Minibinder variants against spermidine N1-acetyltransferase

The target was spermidine N1-acetyltransferase.

Target sequence: MVTKLRPLERKDLGFIHQLDNERATMAFWFEEPYESLDELTTLYDKHIHDERERRFVVDVDDEFAGILELVDIDFLHRTTEIQIIIDRSFRGRGLATVAMRKGLDYAFNMINMFKVYLFVDVDNARGLHVYKKLGFVEEGRLRKHFFANGQYHDSFIMGIFKQEIKD

Starting binder: GLEELIDEFMEEMEEILEKLVNAKTEEDIRKYALEGFKIMAKYYEPILKEAAKTGSELTEYIAVNLFPYFFAQIIDLAFNR

This is the structural model for those sequences.
Amino acid sequence: MVTKLRPLERKDLGFIHQLDNERATMAFWFEEPYESLDELTTLYDKHIHDERERRFVVDVDDEFAGILELVDIDFLHRTTEIQIIIDRSFRGRGLATVAMRKGLDYAFNMINMFKVYLFVDVDNARGLHVYKKLGFVEEGRLRKHFFANGQYHDSFIMGIFKQEIKD
Amino acid sequence: GLEELIDEFMEEMEEILEKLVNAKTEEDIRKYALEGFKIMAKYYEPILKEAAKTGSELTEYIAVNLFPYFFAQIIDLAFNR
Repeated sequence: MVTKLRPLERKDLGFIHQLDNERATMAFWFEEPYESLDELTTLYDKHIHDERERRFVVDVDDEFAGILELVDIDFLHRTTEIQIIIDRSFRGRGLATVAMRKGLDYAFNMINMFKVYLFVDVDNARGLHVYKKLGFVEEGRLRKHFFANGQYHDSFIMGIFKQEIKD
Repeated sequence: GLEELIDEFMEEMEEILEKLVNAKTEEDIRKYALEGFKIMAKYYEPILKEAAKTGSELTEYIAVNLFPYFFAQIIDLAFNR
């Protein structure tokens, strides 16, 4: 099984449109809702050249397995948020750990970030373990951070510096 | 220690979840789902006993919440195909 990150391309939007997102009952991208592939394509075209965002496909043996994103890239303070979504049919394969290491390598070594942070649902115990094992440190708990599946959810905010990455 | 137990548990769970995702017959789906529940049973008491000793709120939180998380994953993969 060969896992890699490749740049997001327009041809991938069909897979993103169908991607099972644990955080929402309605698809959201770029903090904007969308219902149709045409609307998602419009959002893609609007944002693809934004240098404060980097979007990658998680590719497993030349198949779309998910997305990894660096968003809210701040080149002055050298901070960025990392987000990952693994397609439900590819879950249970350890792909999140592998993809996150590659995303962190890109953030620290290719675009010279000082700190990477993420938000994770407090109910996502598997994700929490993966991030803690990677070297992420809990920095706080955001009460009622997002609404999904008929209720509000808390999130942990976690951060990592380059020297804290665990092999 | 606790981290090693969690790693062993997750490694065994990830292996069985991969088999469950790729299962093509109802017999294999049932077999791999049952194996997943057996792995949960094997690790439940050892992990919770070690978690009670840790003194780390985050580590204990993770250990306790792994079981409902993976239970939901097995159910989803077995019945929402």

Nothing here was measured in the lab: all structures and effects on binding are a model's predictions.

1. The first step changed the binder's glutamate 15 to alanine, phenylalanine 70 to arginine and leucine 77 to tyrosine. Glu15 had no steady partner, Phe70 lay against target Arg126, and Leu77 grazed target Arg88. Predicted affinity fell sharply, so the starting design remained the parent. The variant had no reliable placement. Charge repulsion from Arg126 is plausible, but the three effects cannot be separated.

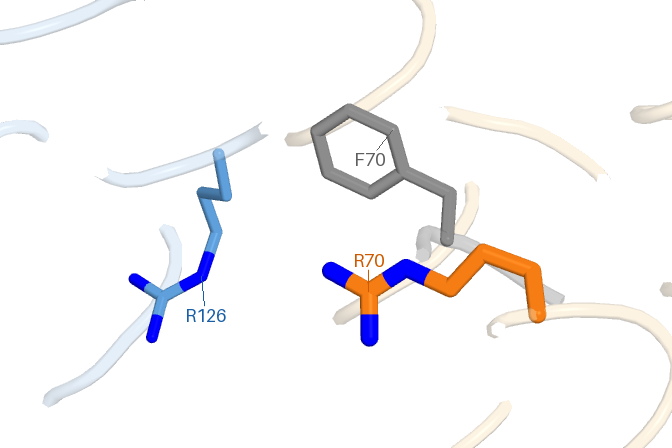
Phenylalanine 70 to arginine beside target Arg126, with the old side chain gray, the new one orange and the target blue. In every panel, a dashed line is a polar contact in that particular model; the description keeps to bonds found in a majority of the models.

2. Next came glutamate 14 to aspartate, leucine 58 to isoleucine and tyrosine 61 to arginine. Glu14 touched target Gly92 and formed a salt bridge with Arg126, while Leu58 rested on target Lys132. Tyr61 hydrogen-bonded to the target's Val122 backbone and packed against Val122, Leu128 and Phe156. Predicted binding was reduced, and the complex was uncertain. A shorter acid or a charge in that nonpolar patch could have been responsible.

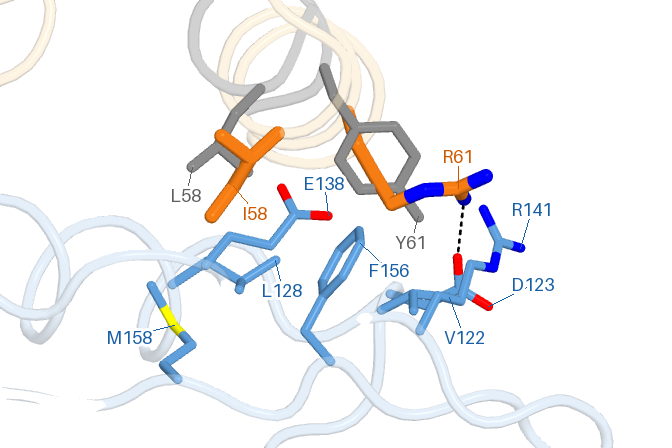
Tyrosine 61 to arginine and leucine 58 to isoleucine, with target residues including Val122, Leu128 and Phe156.

3. Glutamate 11 to arginine altered a first-helix position with no steady target contact. By the model, the variant was more likely to bind, and it became the parent. Arg11 found no steady partner either, so the contacts do not explain the gain.

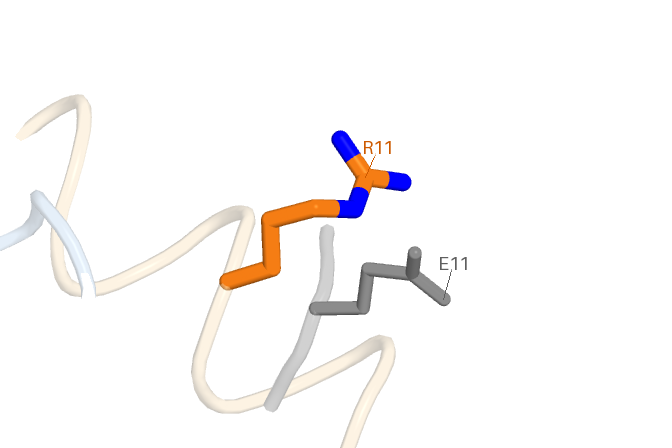
Glutamate 11 to arginine, with no target residue near enough to draw.

4. In the third helix, tyrosine 69 to arginine replaced a ring lying against target Asn124 and Arg126. The mutation was predicted to be strongly deleterious. No dependable complex emerged, perhaps because the ring's packing was lost and a positive charge now faced Arg126.

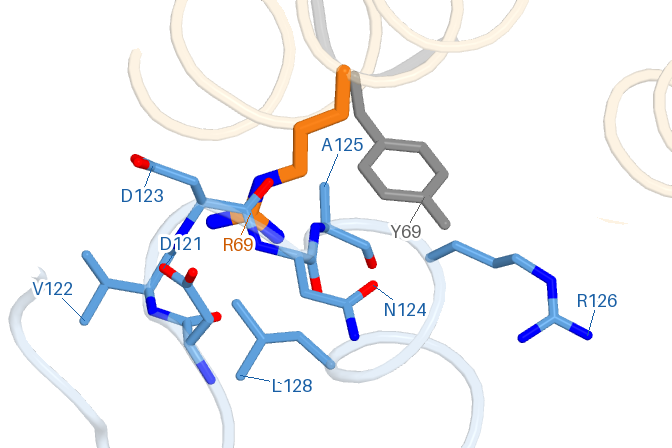
Tyrosine 69 to arginine, overlaid on the parent's pose near target Asn124, Ala125 and Arg126.

5. Leucine 58 to arginine changed the third-helix residue resting on target Lys132. Predicted affinity fell. Arg58 only brushed target Lys132 and Glu138, and binder Tyr61 lost its packing against target Val122 and Leu128. A positive charge beside the lysine may have unsettled this end of the helix.

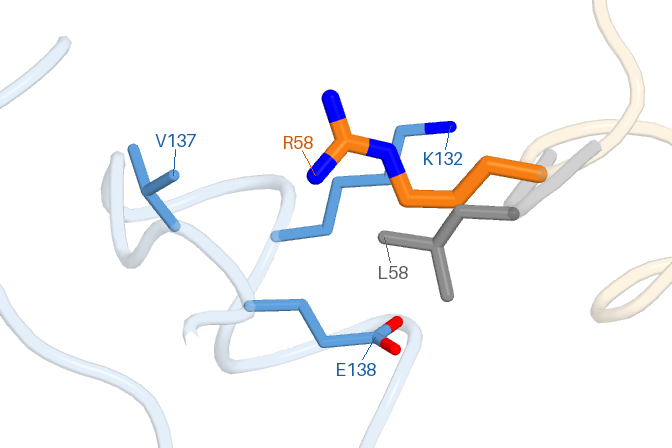
Leucine 58 to arginine near target Lys132, Val137 and Glu138.

6. This step combined glutamate 14 to arginine, threonine 59 to isoleucine and phenylalanine 70 to methionine. In the parent, Glu14 paired with target Arg126 and hydrogen-bonded to the Gly92 backbone, Thr59 hydrogen-bonded to target Lys132, and Phe70 leaned on target Arg126. The model judged the variant far less likely to bind and could not place it reliably. Charge reversal at position 14 is a likely contributor, though it was not isolated.

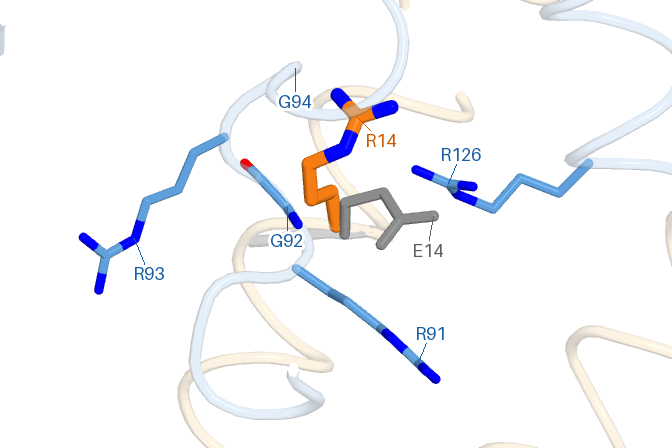
Glutamate 14 to arginine, overlaid on the parent's pose near target Gly92 and Arg126.

7. Glutamate 14 to phenylalanine changed only the first-helix acid that engaged target Gly92 and Arg126. Predicted binding was greatly reduced, with no trustworthy pose. Phenylalanine can supply neither the salt bridge nor the hydrogen bond, suggesting that these polar contacts mattered, though its bulk may also have interfered.

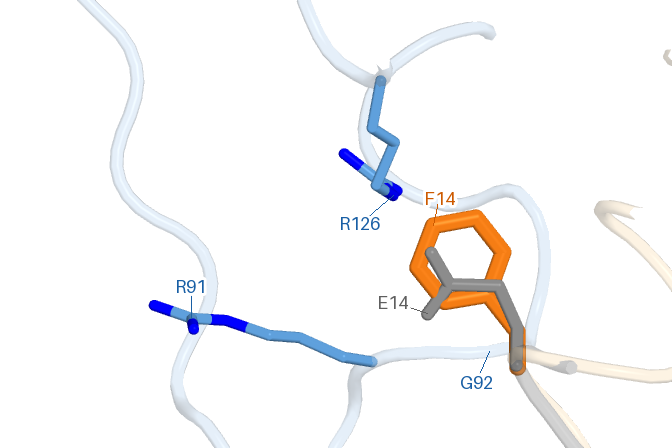
Glutamate 14 to phenylalanine, overlaid on the parent's pose near target Arg91, Gly92 and Arg126.

8. Aspartate 7 to glutamine, valine 21 to histidine and tyrosine 61 to valine came together. Asp7 hydrogen-bonded to target His129 and paired with Lys133, Val21 touched target Arg88, and Tyr61 covered target Val122, Leu128 and Phe156. Predicted affinity fell steeply, leaving the binder's position unresolved. Losing either Asp7's charge or Tyr61's reach could account for this.

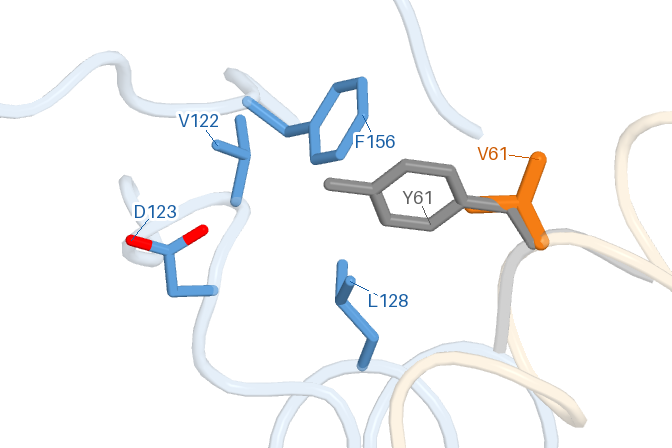
Tyrosine 61 to valine, overlaid on the parent's pose near target Val122, Leu128 and Phe156.

9. Isoleucine 62 to arginine replaced a third-helix side chain nestled against target Leu128, His129 and Lys132. The variant was much less likely to bind, by the model. It had no convincing pose, probably because a long, charged side chain fits poorly between a leucine and a lysine.

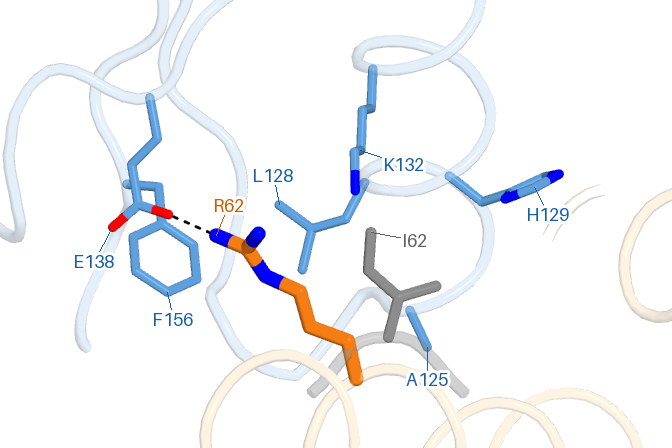
Isoleucine 62 to arginine, with target residues including Leu128, His129 and Lys132.

10. Tyrosine 69 to threonine again changed the ring against target Asn124 and Arg126. Predicted binding was sharply reduced, and the pose was uncertain. Since a small neutral residue fared poorly, as arginine had, the likely common cause was loss of the broad aromatic surface.

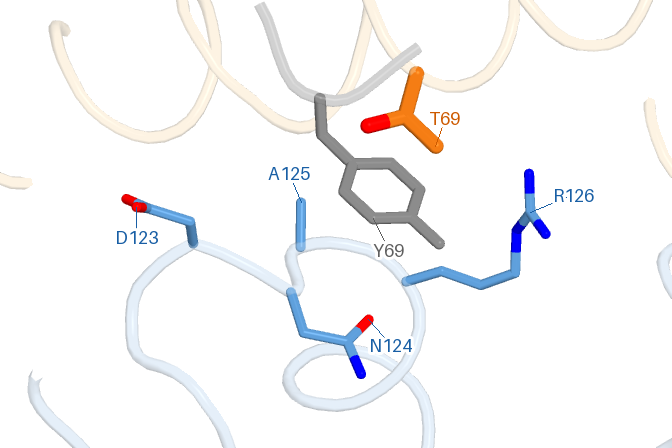
Tyrosine 69 to threonine beside target residues Asp123 through Arg126.

11. Tyrosine 61 to phenylalanine, isoleucine 62 to leucine and tyrosine 69 to threonine altered residues that together covered much of the target from Val122 to Lys132. The set was predicted to be highly deleterious, and no reliable complex formed. Thr69 had already been costly alone, so this says little about the two conservative mutations.

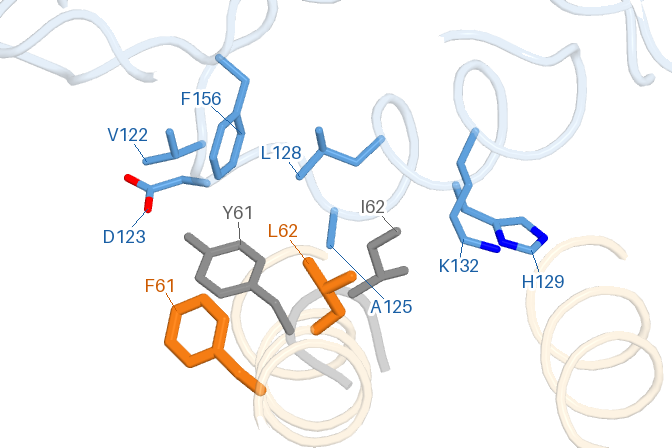
Tyrosine 61 to phenylalanine and isoleucine 62 to leucine, overlaid on the parent's pose near target Val122, Leu128 and His129.

12. Phenylalanine 70 to tyrosine added a hydroxyl to the third-helix ring lying on target Arg126. Predicted affinity rose substantially, making this the new parent. Tyr70 itself only grazed target Arg91 and Arg126. However, binder Glu14 gained a salt bridge to Arg91 while losing its packing on target Gly92, and binder Leu17 and Glu18 also settled against Arg91. The benefit may therefore have been indirect, through a closer fit between that arginine and the first helix.

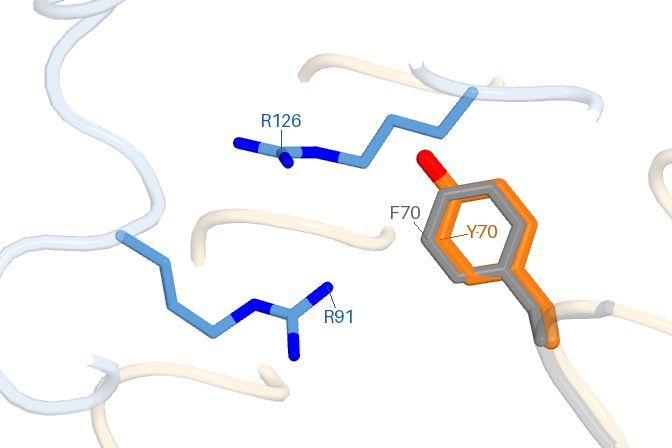
Phenylalanine 70 to tyrosine near target Arg91 and Arg126.

13. Leucine 58 to alanine shortened the side chain resting on target Lys132. Predicted binding was greatly reduced. The model found no dependable placement, possibly because a lone methyl group could not reach the lysine.

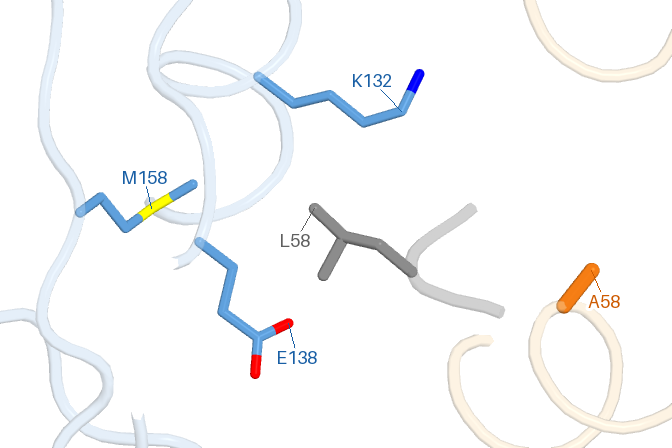
Leucine 58 to alanine, overlaid on the parent's pose near target Lys132, Glu138 and Met158.

14. Leucine 58 to alanine returned alongside glycine 36 to alanine, in the second helix, and valine 64 to arginine, in the third. Only Leu58 had a steady target partner, Lys132. Predicted affinity again fell far below the parent's. Binder Tyr69 gained contact with target Ala125, but none of the new residues steadily engaged the target. Binder Glu3 and Thr59 lost their bonds to Lys132, and binder Ile6 left target His129. Given step 13, Ala58 alone might explain the decline.

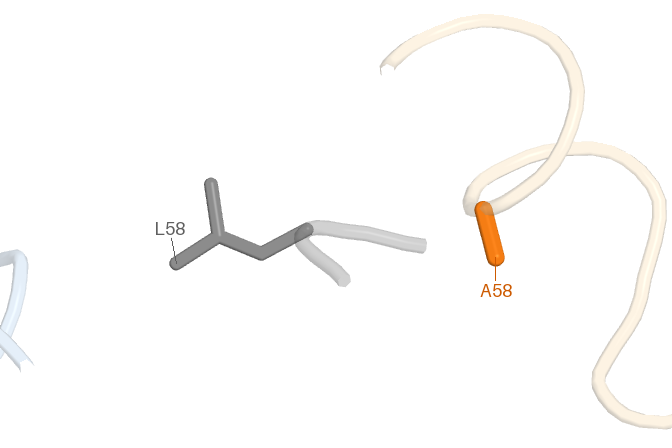
Leucine 58 to alanine, with the parent overlaid on the variant's pose and no target residue near enough to draw.

15. Leucine 58 to methionine put a different nonpolar residue at the contact with target Lys132. By the model, binding became far less likely, with no clear pose. Hydrophobicity alone was apparently insufficient here, and side-chain shape may have mattered.

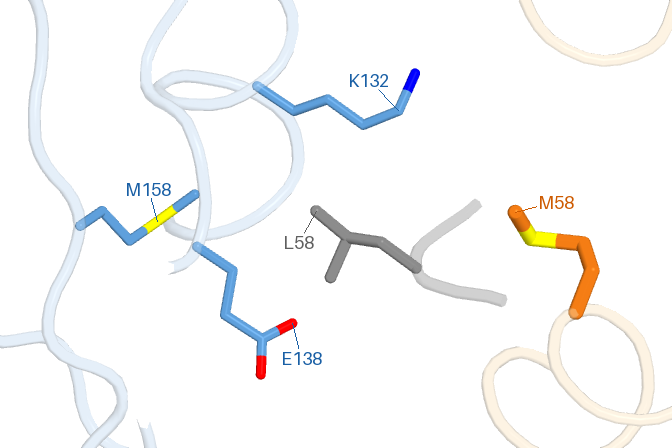
Leucine 58 to methionine, overlaid on the parent's pose near target Lys132, Glu138 and Met158.

16. Threonine 59 to tyrosine replaced a hydrogen-bond partner of target Lys132. The mutation was predicted to be deleterious. Tyr59 lay against the lysine without that bond, and the salt bridges from binder Glu3 to target Lys132 and binder Glu14 to target Arg91 disappeared. New contacts, including a hydrogen bond from binder Tyr69 to target Arg126, apparently did not compensate.

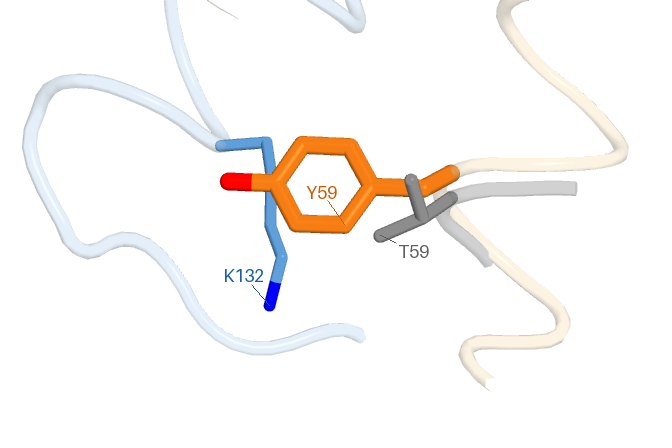
Threonine 59 to tyrosine beside target Lys132.

17. In the first helix, methionine 10 to serine changed a residue spanning target Arg126 and His129. Predicted affinity dropped steeply, and the binder could not be placed with confidence. Serine was probably too short and polar to fill that space.

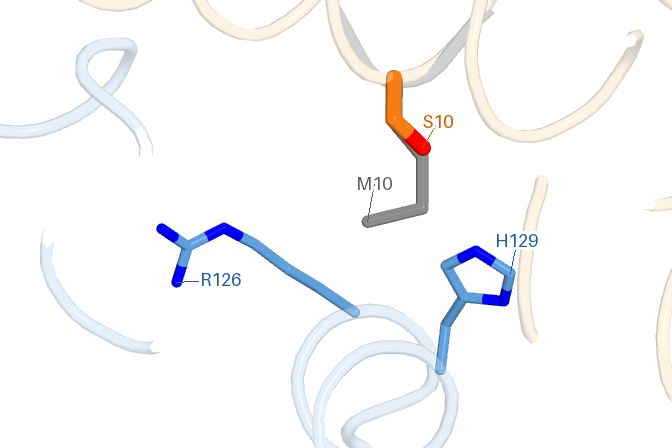
Methionine 10 to serine, overlaid on the parent's pose near target Arg126 and His129.

18. This step combined glutamate 18 to tryptophan, leucine 58 to glutamine and threonine 59 to aspartate. Glu18 touched target Arg91 and paired with Arg93, while Leu58 and Thr59 both met target Lys132. Predicted binding was improved, and all three mutations were kept. Trp18 lay against target Arg88 and Ser89, Gln58 preserved the packing on Lys132, and Asp59 formed a salt bridge with that lysine. Binder Tyr69 gained a hydrogen bond to target Arg126, although binder Glu3 and Glu14 lost their respective bridges to target Lys132 and Arg91. The new charge pair and tryptophan's broad ring may both have helped, but no mutation can be credited alone.

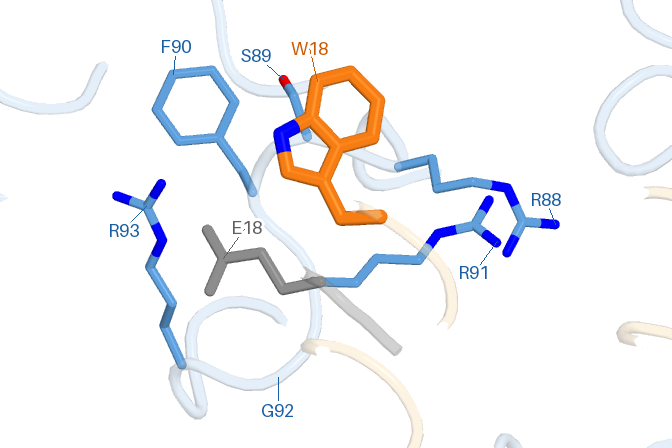
Glutamate 18 to tryptophan beside target residues Arg88 through Arg93.

The design from step 18 was the best overall and, by the model, far more likely to bind than the start. It carried Arg11, Trp18, Gln58, Asp59 and Tyr70.

Final binder: GLEELIDEFMREMEEILWKLVNAKTEEDIRKYALEGFKIMAKYYEPILKEAAKTGSEQDEYIAVNLFPYYFAQIIDLAFNR

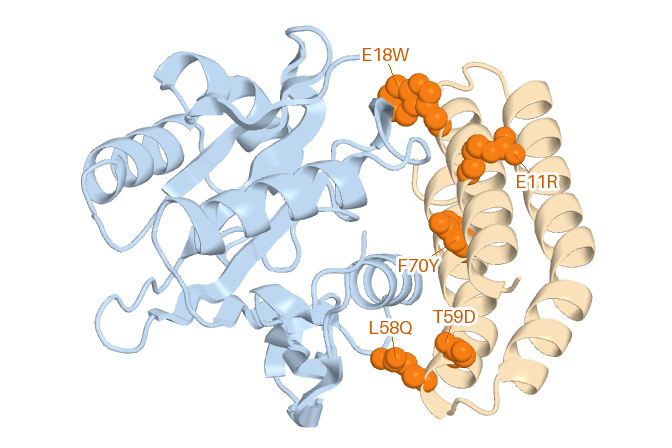
The final complex, with the target pale blue, the binder pale orange and side chains that differ from the start as orange spheres.

Against this target, the predictions favor a binder whose first and third helices combine close packing with acids facing the basic residues. On the first helix, that means Glu14 at target Arg126, a long nonpolar Met10 across target Arg126 and His129, and probably Asp7 at target His129 and Lys133. On the third, they favor nonpolar Ile62 against target Leu128, aromatic Tyr69 over target Asn124 and Arg126, and tyrosine over phenylalanine at position 70. Binder Tyr61 appears to suit the target's Val122 backbone and nearby nonpolar patch, though it was never changed alone.

Beside target Lys132, the predictions favor leucine 58 with threonine 59, or glutamine 58 with aspartate 59, the latter pair seen only alongside Trp18. They argue against arginine at binder positions 58, 62 and 69, small residues at 10, 58 and 69, methionine at 58, tyrosine at 59, and giving up the acid at 14.